The target is a CoA pyrophosphatase from Cellvibrio, with this sequence: MDSRARAAVILLLSRGDSPALLFTKRALHLRRHPGEVCFPGGMHEPQDLNLLATALREMEEEIGLPPDQVTVLGRLPDFHTRAGTEVASFVASMDASYPLVPCLSELDSVFWVPLALFENGLKVRVDHFEKGNHTYQIPVYHYQGYEIWGFTAAVTERFLKVVQQANLPK

The starting design is a 67-residue minibinder: DEEFYKFFLLFIGLKFNIPAEEVEELFEELYKKLSEKDFFERVFKIYKTAKTKEEFIEKLKELLKKV

Predicted complex (target, then binder):
């Protein structure tokens, strides 16, 4: 039962006037989700004190970013993957100039997408799928040859809505 | 309720780059002591007017002392 499985991802936001969101592209040789665009993160493991620890451990392993280089700002409502895994999605800020060290055995690439670009031109379609008695609509984004879809796109869309609301004037 | 509180905490973090845990105790105490309407009116005013995270925290602490 997928409700037993727990995972965490971390949405890394660059500090400054023109924030960007960090994504990874999984290596093509991986058994699971080869070439898929994801946020840093992974499955909970027994040594993790909590799901934030999961996200930070996977972040350091995958892109060489130590936990003391980020400021954890909060957490989105939890998401479920198609397989039913519960995923905690943390939001943190970092200095975009910090020298990342991508784990090339796990990742093809790491890239930044400026948040402003999501406002126009990145969404190329909307995917529809059914789970239970619900129909879900998930955007698909394209950026510089990358495709952002599925769970990652759903989380991105929710985050973009939060950012839009946080920027509301007085 | 708790979902909206989490979003509001995230809004503050995004604006001021404040670690969620630094302000969470203050927000929780204020939310318990104020009506939902008063909490949002007063804290949102501080959110809109404060220019730095230090000013924001100071004004929250001042508000908590008054309630």
């Amino acid at each position: 039962m997928d409700s037993r499985a727990r995972a965490a991802v971390i949405l890394l936001l660059s500090r400054g006037d023109s924030p960007a969101l960090l994504f990874t592209k999984r290596a093509l040789h991986l058994r699971r989700h080869p070439g898929e665009v994801c946020f840093p993160g992974g499955m909970h493991e027994p040594q993790d004190l909590n799901l934030l620890a999961t996200a930070l451990r996977e972040m350091e392993e995958e892109i060489g970013l130590p936990p003391d280089q980020v400021t954890v700002l909060g957490r989105l409502p939890d998401f479920h993957t198609r397989a039913g895994t519960e995923v905690a999605s943390f939001v943190a800020s970092m200095d975009a100039s910090y020298p990342l060290v991508p784990c090339l055995s796990e990742l093809d690439s790491v890239f930044w997408v400026p948040l402003a670009l999501f406002e126009n031109g990145l969404k190329v379609r909307v995917d529809h799928f059914e789970k239970g008695n619900h129909t879900y609509q998930i955007p698909v984004y394209h950026y510089q040859g990358y495709e952002i879809w599925g769970f990652t796109a759903a989380v991105t869309e929710r985050f973009l809505k939060v950012v839009q609301q946080a920027n509301l004037p007085k | 309720d708790e979902e909206f509180y989490k979003f509001f905490l995230l809004f503050i973090g995004l604006k001021f780059n404040i670690p969620a845990e630094e302000v969470e105790e203050l927000f929780e105490e204020l939310y318990k002591k104020l009506s939902e309407k008063d909490f949002f009116e007063r804290v949102f005013k501080i959110y809109k007017t404060a220019k730095t995270k230090e000013e924001f925290i100071e004004k929250l602490k001042e508000l908590l002392k008054k309630v």

All structures and changes in binding described here are predictions, not measurements.

The binder's first helix lies across a largely nonpolar patch. Its Phe7 rests on target Pro77 and Val162, Leu10 on Leu73, Gly74, Val91 and Val162, Phe11 on Val162, Gln165 and Ala166, and Leu14 on Phe159. In the following loop, binder Asn17 hydrogen-bonds to target Ser93 and Pro19 meets Thr71. Ala20, in helix 2, makes a backbone hydrogen bond with target Val72. From helix 3, Tyr47 hydrogen-bonds to the backbone of target Ala166, and Lys48 leans on Lys170.

Each design makes replacements in the baseline, the best design so far, and is compared with it.

## Design 1: K15R

If we swap in K15R, does the binder hold onto the target any differently? Yes, it is predicted to lose hold. Binder Lys15, in helix 1, has no steady target contact, and arginine keeps its charge. The variant has no reliable pose, so contacts cannot explain the loss. The starting design remains the baseline.

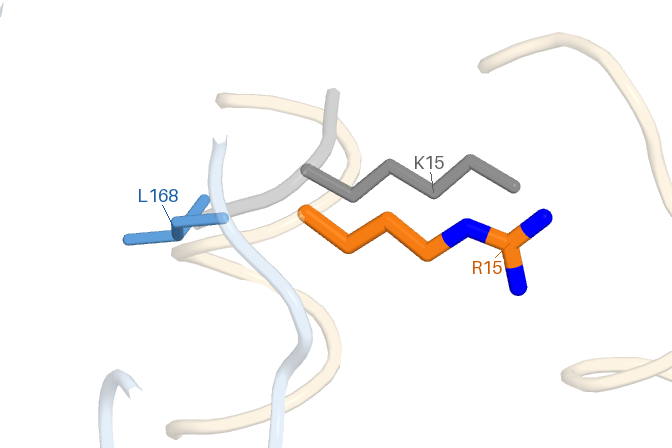
K15R near target Leu168, with the old side chain gray, the new one orange and target residues blue. Only one of the repeated predictions is pictured each time, with dashes for its possible hydrogen bonds; some don't hold up in repeat predictions, and the text doesn't count them.

## Design 2: K48R

After K48R, does the binder attach better than before? No, it is predicted to attach less well. Binder Lys48 lies against target Lys170. Arginine brings a broader positive group to that positive neighbour, which might fit awkwardly, but the new pose is too uncertain to tell. Lys48 stays.

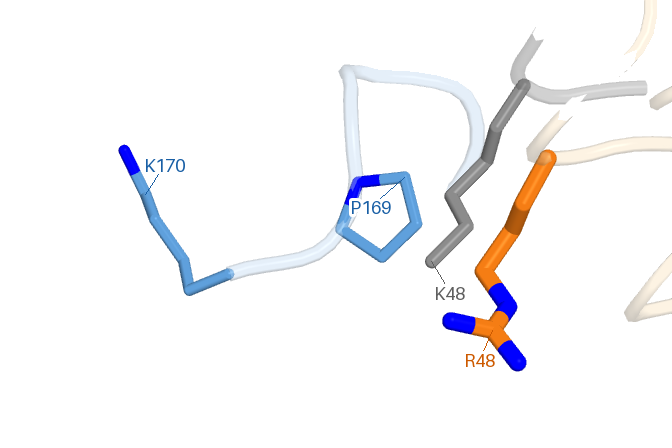
K48R with target Pro169 and Lys170.

## Design 3: L10V+A20F

How would you characterise the impact of L10V+A20F on the bound state? It is predicted to be destabilised, and no dependable pose emerges. Valine shortens the side chain with which binder Leu10 reaches the nonpolar patch, while phenylalanine adds a ring where Ala20 pairs with the backbone of target Val72. Lost packing or crowding could be responsible. Neither replacement is kept.

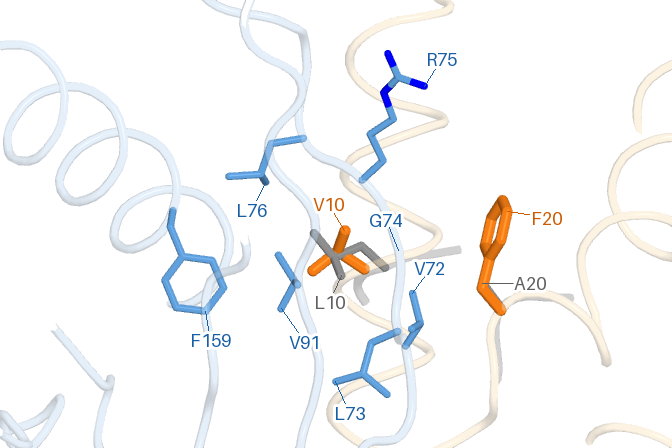
L10V+A20F with target Val72, Leu73, Gly74 and Val91.

## Design 4: N17Q+I18Y

How would N17Q+I18Y change the binder's engagement with the target? It is expected to weaken engagement. In the binder's loop, Asn17 bonds to target Ser93, and Ile18 brushes Thr71, Val72 and Leu73. The longer glutamine may misplace the bonding amide, or tyrosine may be too bulky, though the unresolved pose confirms neither. The loop stays as it was.

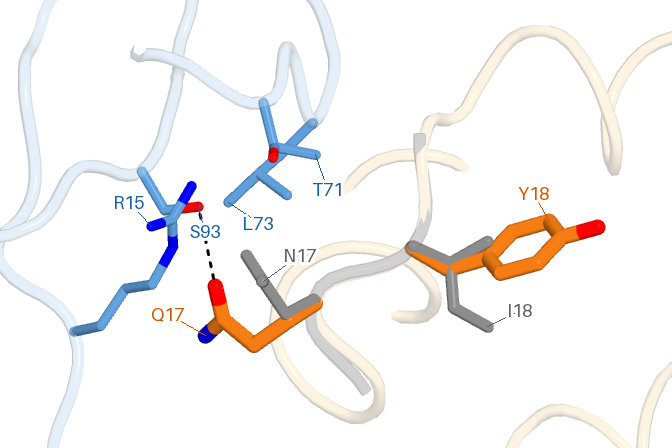
N17Q+I18Y with target Arg15, Thr71, Leu73 and Ser93.

## Design 5: G13F

Does G13F favour or disfavour binding? It is predicted to disfavour binding. Binder Gly13, in helix 1, grazes target Leu73 despite having no side chain. That closeness suggests little room for a ring, although the variant cannot be placed with confidence. Glycine is retained.

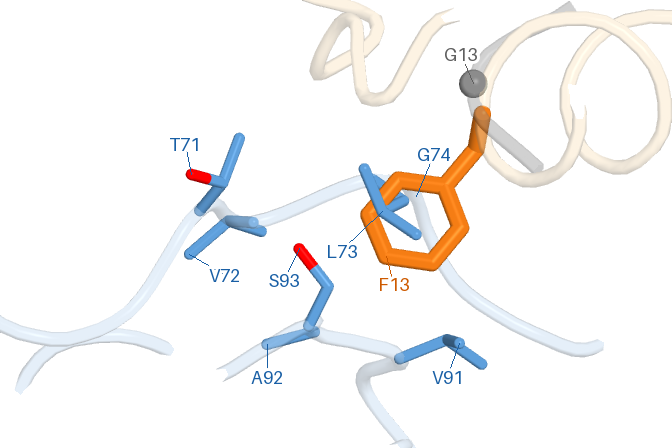
G13F laid onto the earlier design's pose, with target Val72, Leu73, Gly74 and Val91.

## Design 6: E3A

With E3A swapped in, is the binder's hold any different? Yes, the modelled hold is weaker. Binder Glu3, near the start of helix 1, lightly touches target Pro77. Alanine removes both reach and negative charge, and without a trustworthy pose it is unclear which matters. The baseline is unchanged.

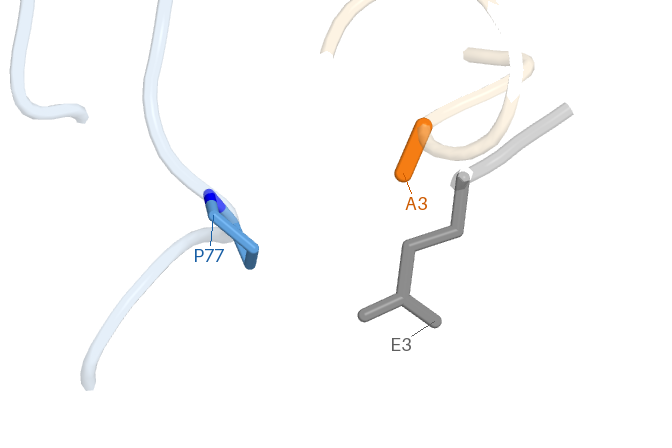
E3A beside target Pro77.

## Design 7: K6Q

Can you say whether the binder attaches better after K6Q? Yes, it is predicted to attach better. Binder Lys6, in helix 1, has no steady contact, whereas Gln6 just reaches target Arg75. Binder Glu3 also settles against target Pro77. A neutral amide plausibly suits the arginine better than another positive charge does. This design becomes the baseline.

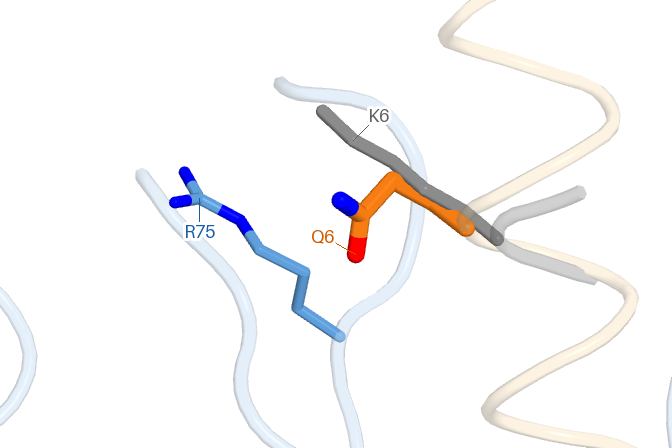
K6Q beside target Arg75.

## Design 8: L10A+F44Q

What impact does L10A+F44Q have on the bound state? It is strongly destabilised in the prediction, with no clear pose. Alanine removes most of the side chain that binder Leu10 lays on target Leu73, Gly74, Val91 and Val162, probably leaving a gap. Binder Phe44, in helix 3, has no steady target contact, but making it polar could disturb the binder's own packing. Their shares cannot be separated, and both are dropped.

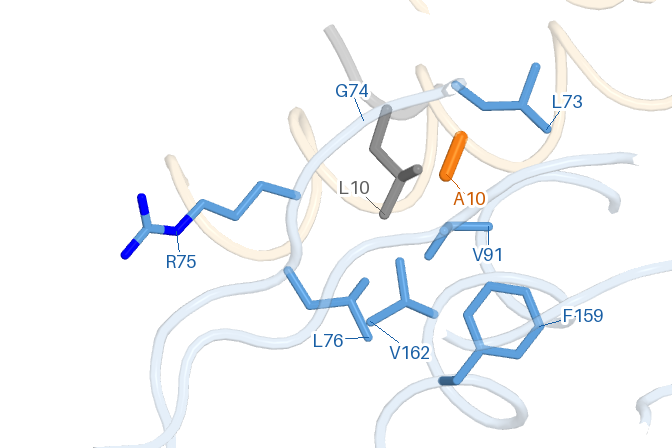
L10A with target Leu73, Gly74, Val91 and Val162.

## Design 9: F44Y+Y47W

How would F44Y+Y47W alter engagement? It is predicted to weaken engagement greatly. Tryptophan lacks the hydroxyl with which binder Tyr47 can bond to the backbone of target Ala166, while tyrosine adds a hydroxyl at position 44, which had no stable contact. The lost bond is one possible cause, but this is a double change with an uncertain pose. The K6Q design remains the baseline.

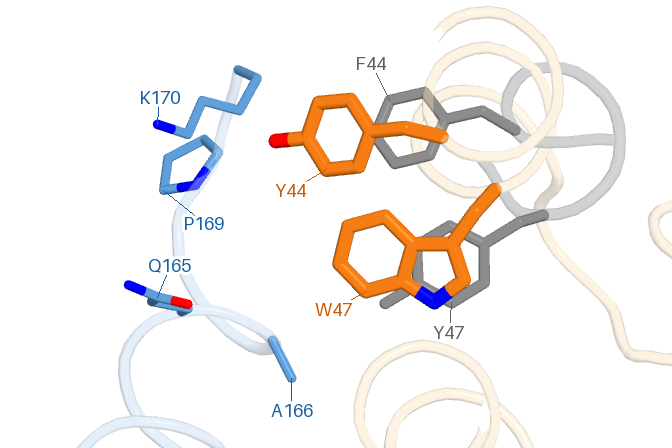
F44Y+Y47W with target Gln165, Ala166, Pro169 and Lys170.

## Design 10: E3D+Y47F

Is binding favoured or disfavoured by E3D+Y47F? It is computed to be disfavoured. Binder Asp3 keeps the charge of glutamate but is shorter and loses the packing on target Pro77. Phe47 keeps the ring of tyrosine but has no hydroxyl, and the bond to target Ala166 disappears. Either loss could account for the result, and neither replacement goes forward.

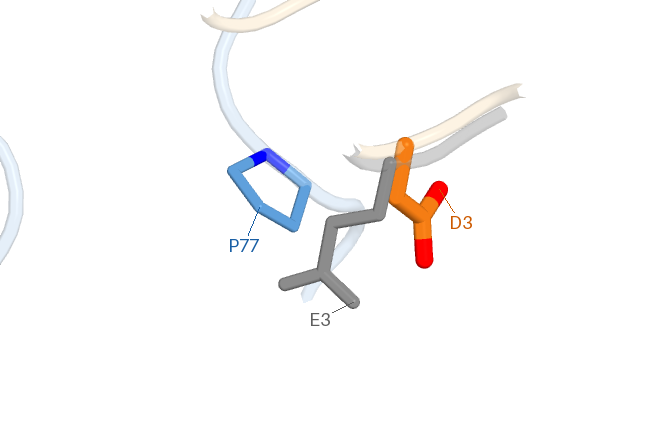
E3D beside target Pro77.

## Design 11: L10A+Y47L

If we swap in L10A+Y47L, does the binder hold on any differently? Yes, it is predicted to lose much of its hold, and its placement is unreliable. Alanine cannot span the nonpolar surface under binder Leu10, and a leucine side chain cannot make Tyr47's hydrogen bond to target Ala166. Both may contribute. The baseline stands.

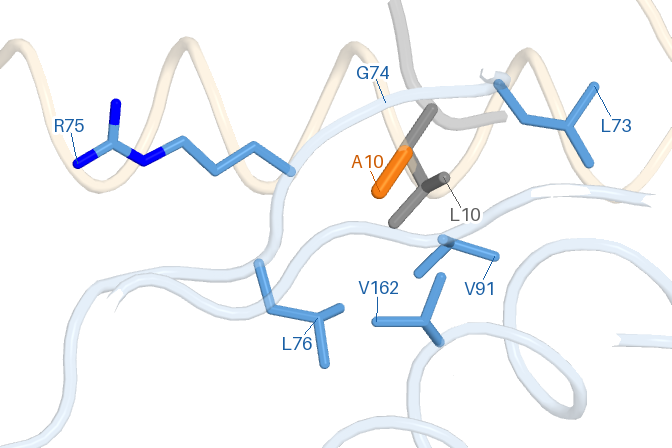
L10A with target Leu73, Gly74, Leu76, Val91 and Val162.

## Design 12: P19A+F44W

Does the binder attach better after P19A+F44W? No, it is expected to attach about as before. Binder Ala19 only skims target Thr71 and Val72, where proline sat firmly on Thr71, while the larger Trp44 newly reaches target Lys170. Elsewhere, binder Leu14 regains its packing on target Phe159, and Glu3 loses its packing on Pro77. Gains and losses may cancel. The pair is not adopted.

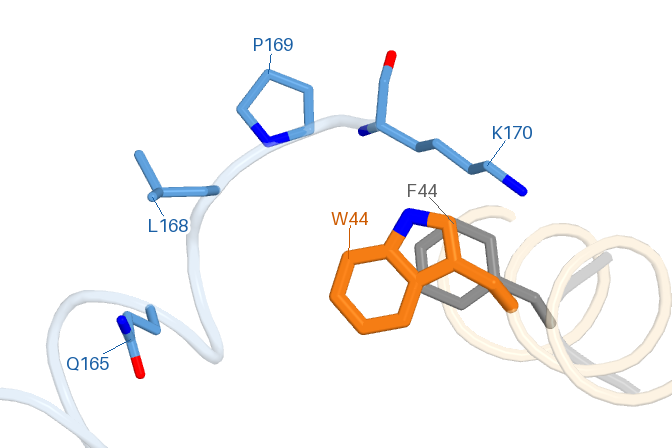
F44W with target Gln165, Leu168, Pro169 and Lys170.

## Design 13: E3V

How would you describe the effect of E3V on the bound state? The modelled bound state is greatly destabilised, with no convincing pose. Binder Glu3 rests on target Pro77 in the baseline, and valine is shorter, uncharged and less suited to a helix. Taken with the alanine and aspartate designs, this suggests that glutamate's length matters, perhaps along with its charge. Glu3 stays.

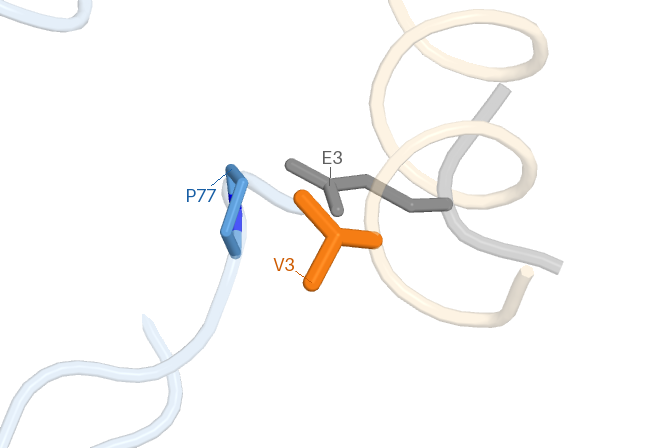
E3V beside target Pro77.

## Design 14: Q6K+F44M

How would Q6K+F44M change engagement? It weakens the predicted engagement. Restoring binder Lys6 puts a positive charge close to target Arg75. Met44, like phenylalanine, finds no steady target contact, although binder Leu14 gains packing on target Phe159. Repulsion at position 6 would agree with Design 7, but methionine may also play a part. Gln6 and Phe44 remain.

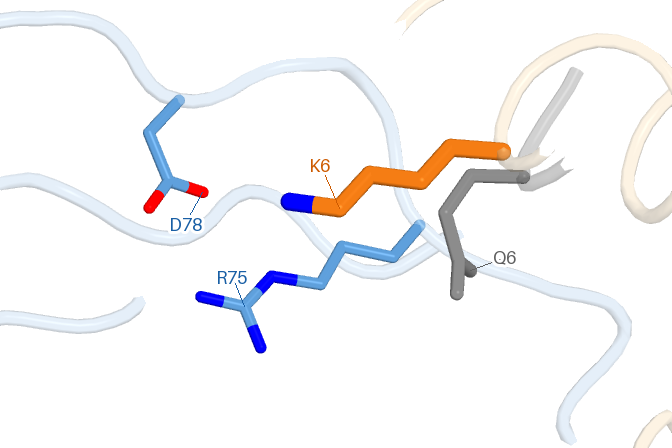
Q6K with target Arg75 and Asp78.

## Design 15: L14M

Would L14M favour or disfavour binding? The prediction is that it disfavours binding. In the baseline, binder Leu14 lightly touches target Leu13, Leu73, Val91, Phe159, Val162, Val163 and Ala166. Met14 sits more firmly on Phe159 and Val163, so the contacts do not readily explain the loss. Branched leucine may fit this nonpolar site better than flexible methionine, and it is kept.

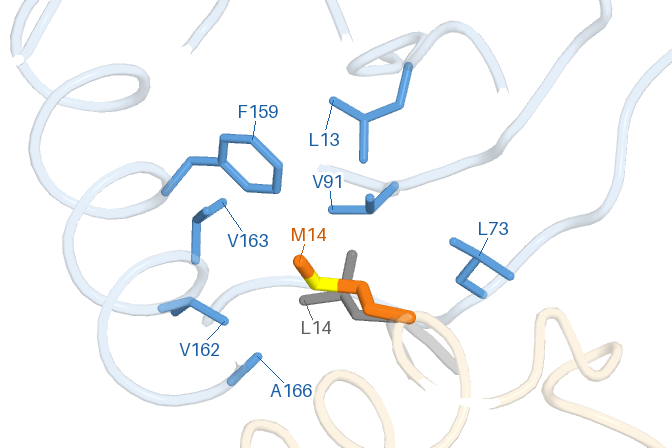
L14M among target Leu13, Leu73, Val91, Phe159, Val162 and Val163.

## Design 16: L10E+G13W

Does swapping in L10E+G13W change the binder's hold? Yes, the hold is predicted to be far weaker, and the pose is in doubt. Glutamate brings a charge to the nonpolar site of binder Leu10, and tryptophan adds great bulk where Gly13 passes target Leu73. Burying a charge and crowding the surface are both plausible costs. Neither replacement is retained.

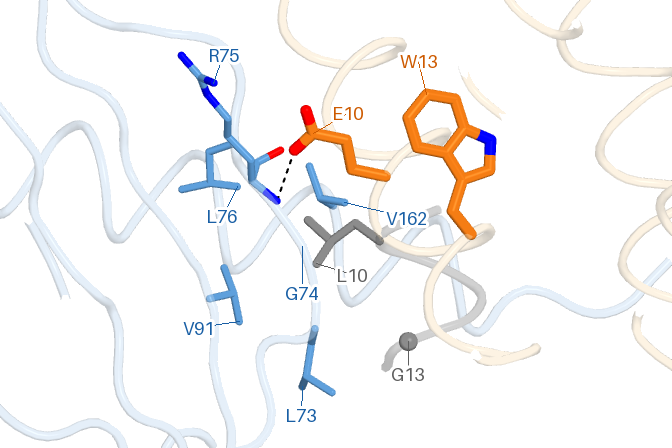
L10E+G13W with target Leu73, Gly74, Val91 and Val162.

## Design 17: F7D+K48R

After F7D+K48R, is the binder better attached than before? Yes, it is predicted to attach far better. Binder Asp7 trades phenylalanine's packing on target Pro77 and Val162 for a salt bridge with Arg158. Arg48 lies against target Lys170, a contact Lys48 no longer holds in this baseline, and binder Leu14 settles onto target Phe159 and Val163.

The salt bridge is an appealing explanation, since K48R alone fared worse in Design 2. However, that was on a different baseline, and F7D is never tested alone. Both replacements enter the new baseline.

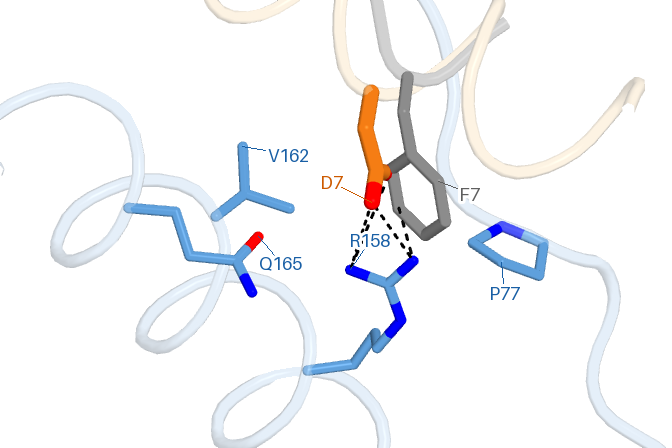
F7D with target Pro77, Arg158, Val162 and Gln165.

## Design 18: F11M+A20V

How would you characterise the impact of F11M+A20V on the bound state? It is predicted to be stabilised. Binder Met11 keeps phenylalanine's contacts with target Gln165 and Ala166 but gives up Val162. Val20 preserves the backbone bond to target Val72 and extends alanine's packing on Leu73 to Val72 and Gly74. A modestly larger nonpolar group seems to suit this strand, though the gain belongs to the pair. This design becomes the baseline.

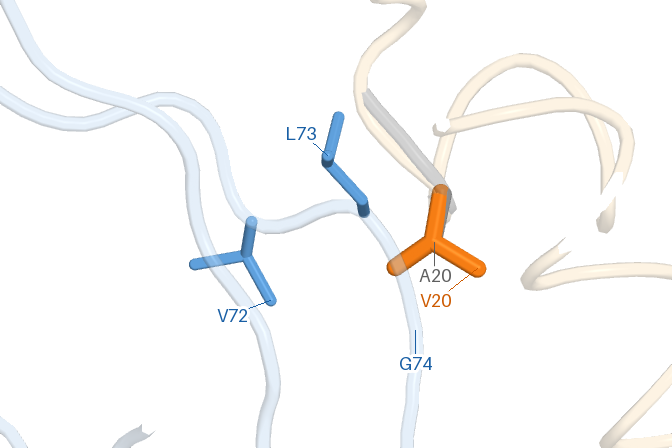
A20V with target Val72, Leu73 and Gly74.

## Design 19: K15R

How would K15R change engagement on this baseline? It is expected to weaken engagement. Binder Arg15 grazes target Ala166 and Leu168, where lysine has no lasting contact, and binder Asp7 gains packing on target Val162. These added contacts do not explain the decline, which echoes Design 1. Lys15 stays.

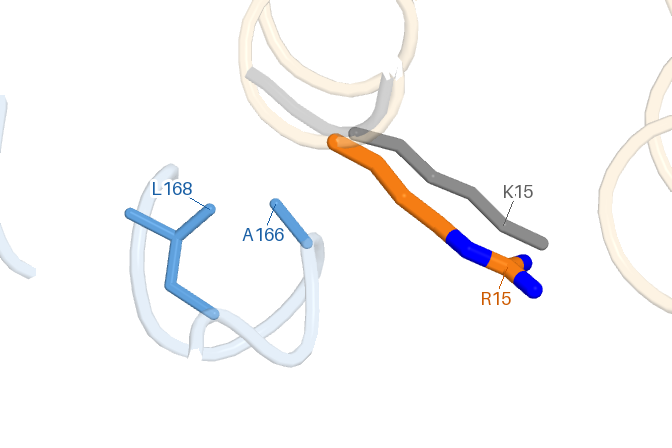
K15R with target Ala166 and Leu168.

## The resulting binder

The best overall is Design 18, carrying K6Q+F7D+F11M+A20V+K48R: DEEFYQDFLLMIGLKFNIPVEEVEELFEELYKKLSEKDFFERVFKIYRTAKTKEEFIEKLKELLKKV

It is predicted to bind far better than the starting design, and its interface is modelled with confidence.

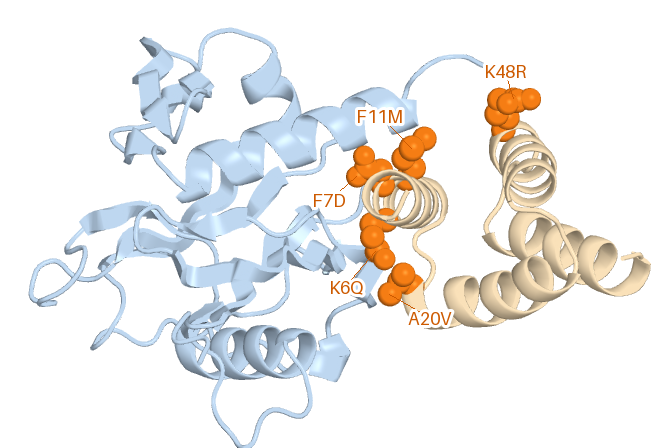
The final complex, with the target pale blue, the binder pale orange and side chains that differ from the start as orange spheres.

## What this target wants

The predictions favour a nonpolar centre on the binder's first helix: Leu10 on target Leu73, Gly74, Leu76, Val91 and Val162, Leu14 on Phe159 and Val163, and Met11 on Gln165 and Ala166. Nearby, they favour polar side chains matched to their neighbours, with neutral Gln6 at target Arg75, acidic Asp7 at Arg158 and the long Glu3 against Pro77.

At one edge, the favoured design has Asn17 bonding to target Ser93, Pro19 on Thr71, and Val20 combining a backbone bond to Val72 with compact nonpolar packing. At the other, Tyr47 bonds to the backbone of target Ala166, and Arg48 rests on Lys170, although arginine there improves the prediction only in company with Asp7.

The predictions argue against lysine at binder position 6, shorter side chains at 3, bulk at 13, methionine at 14 and arginine at 15. Every design that shrinks or charges Leu10, or replaces Tyr47, also fares worse, though always with a second replacement present. Added contact alone does not ensure better predicted binding.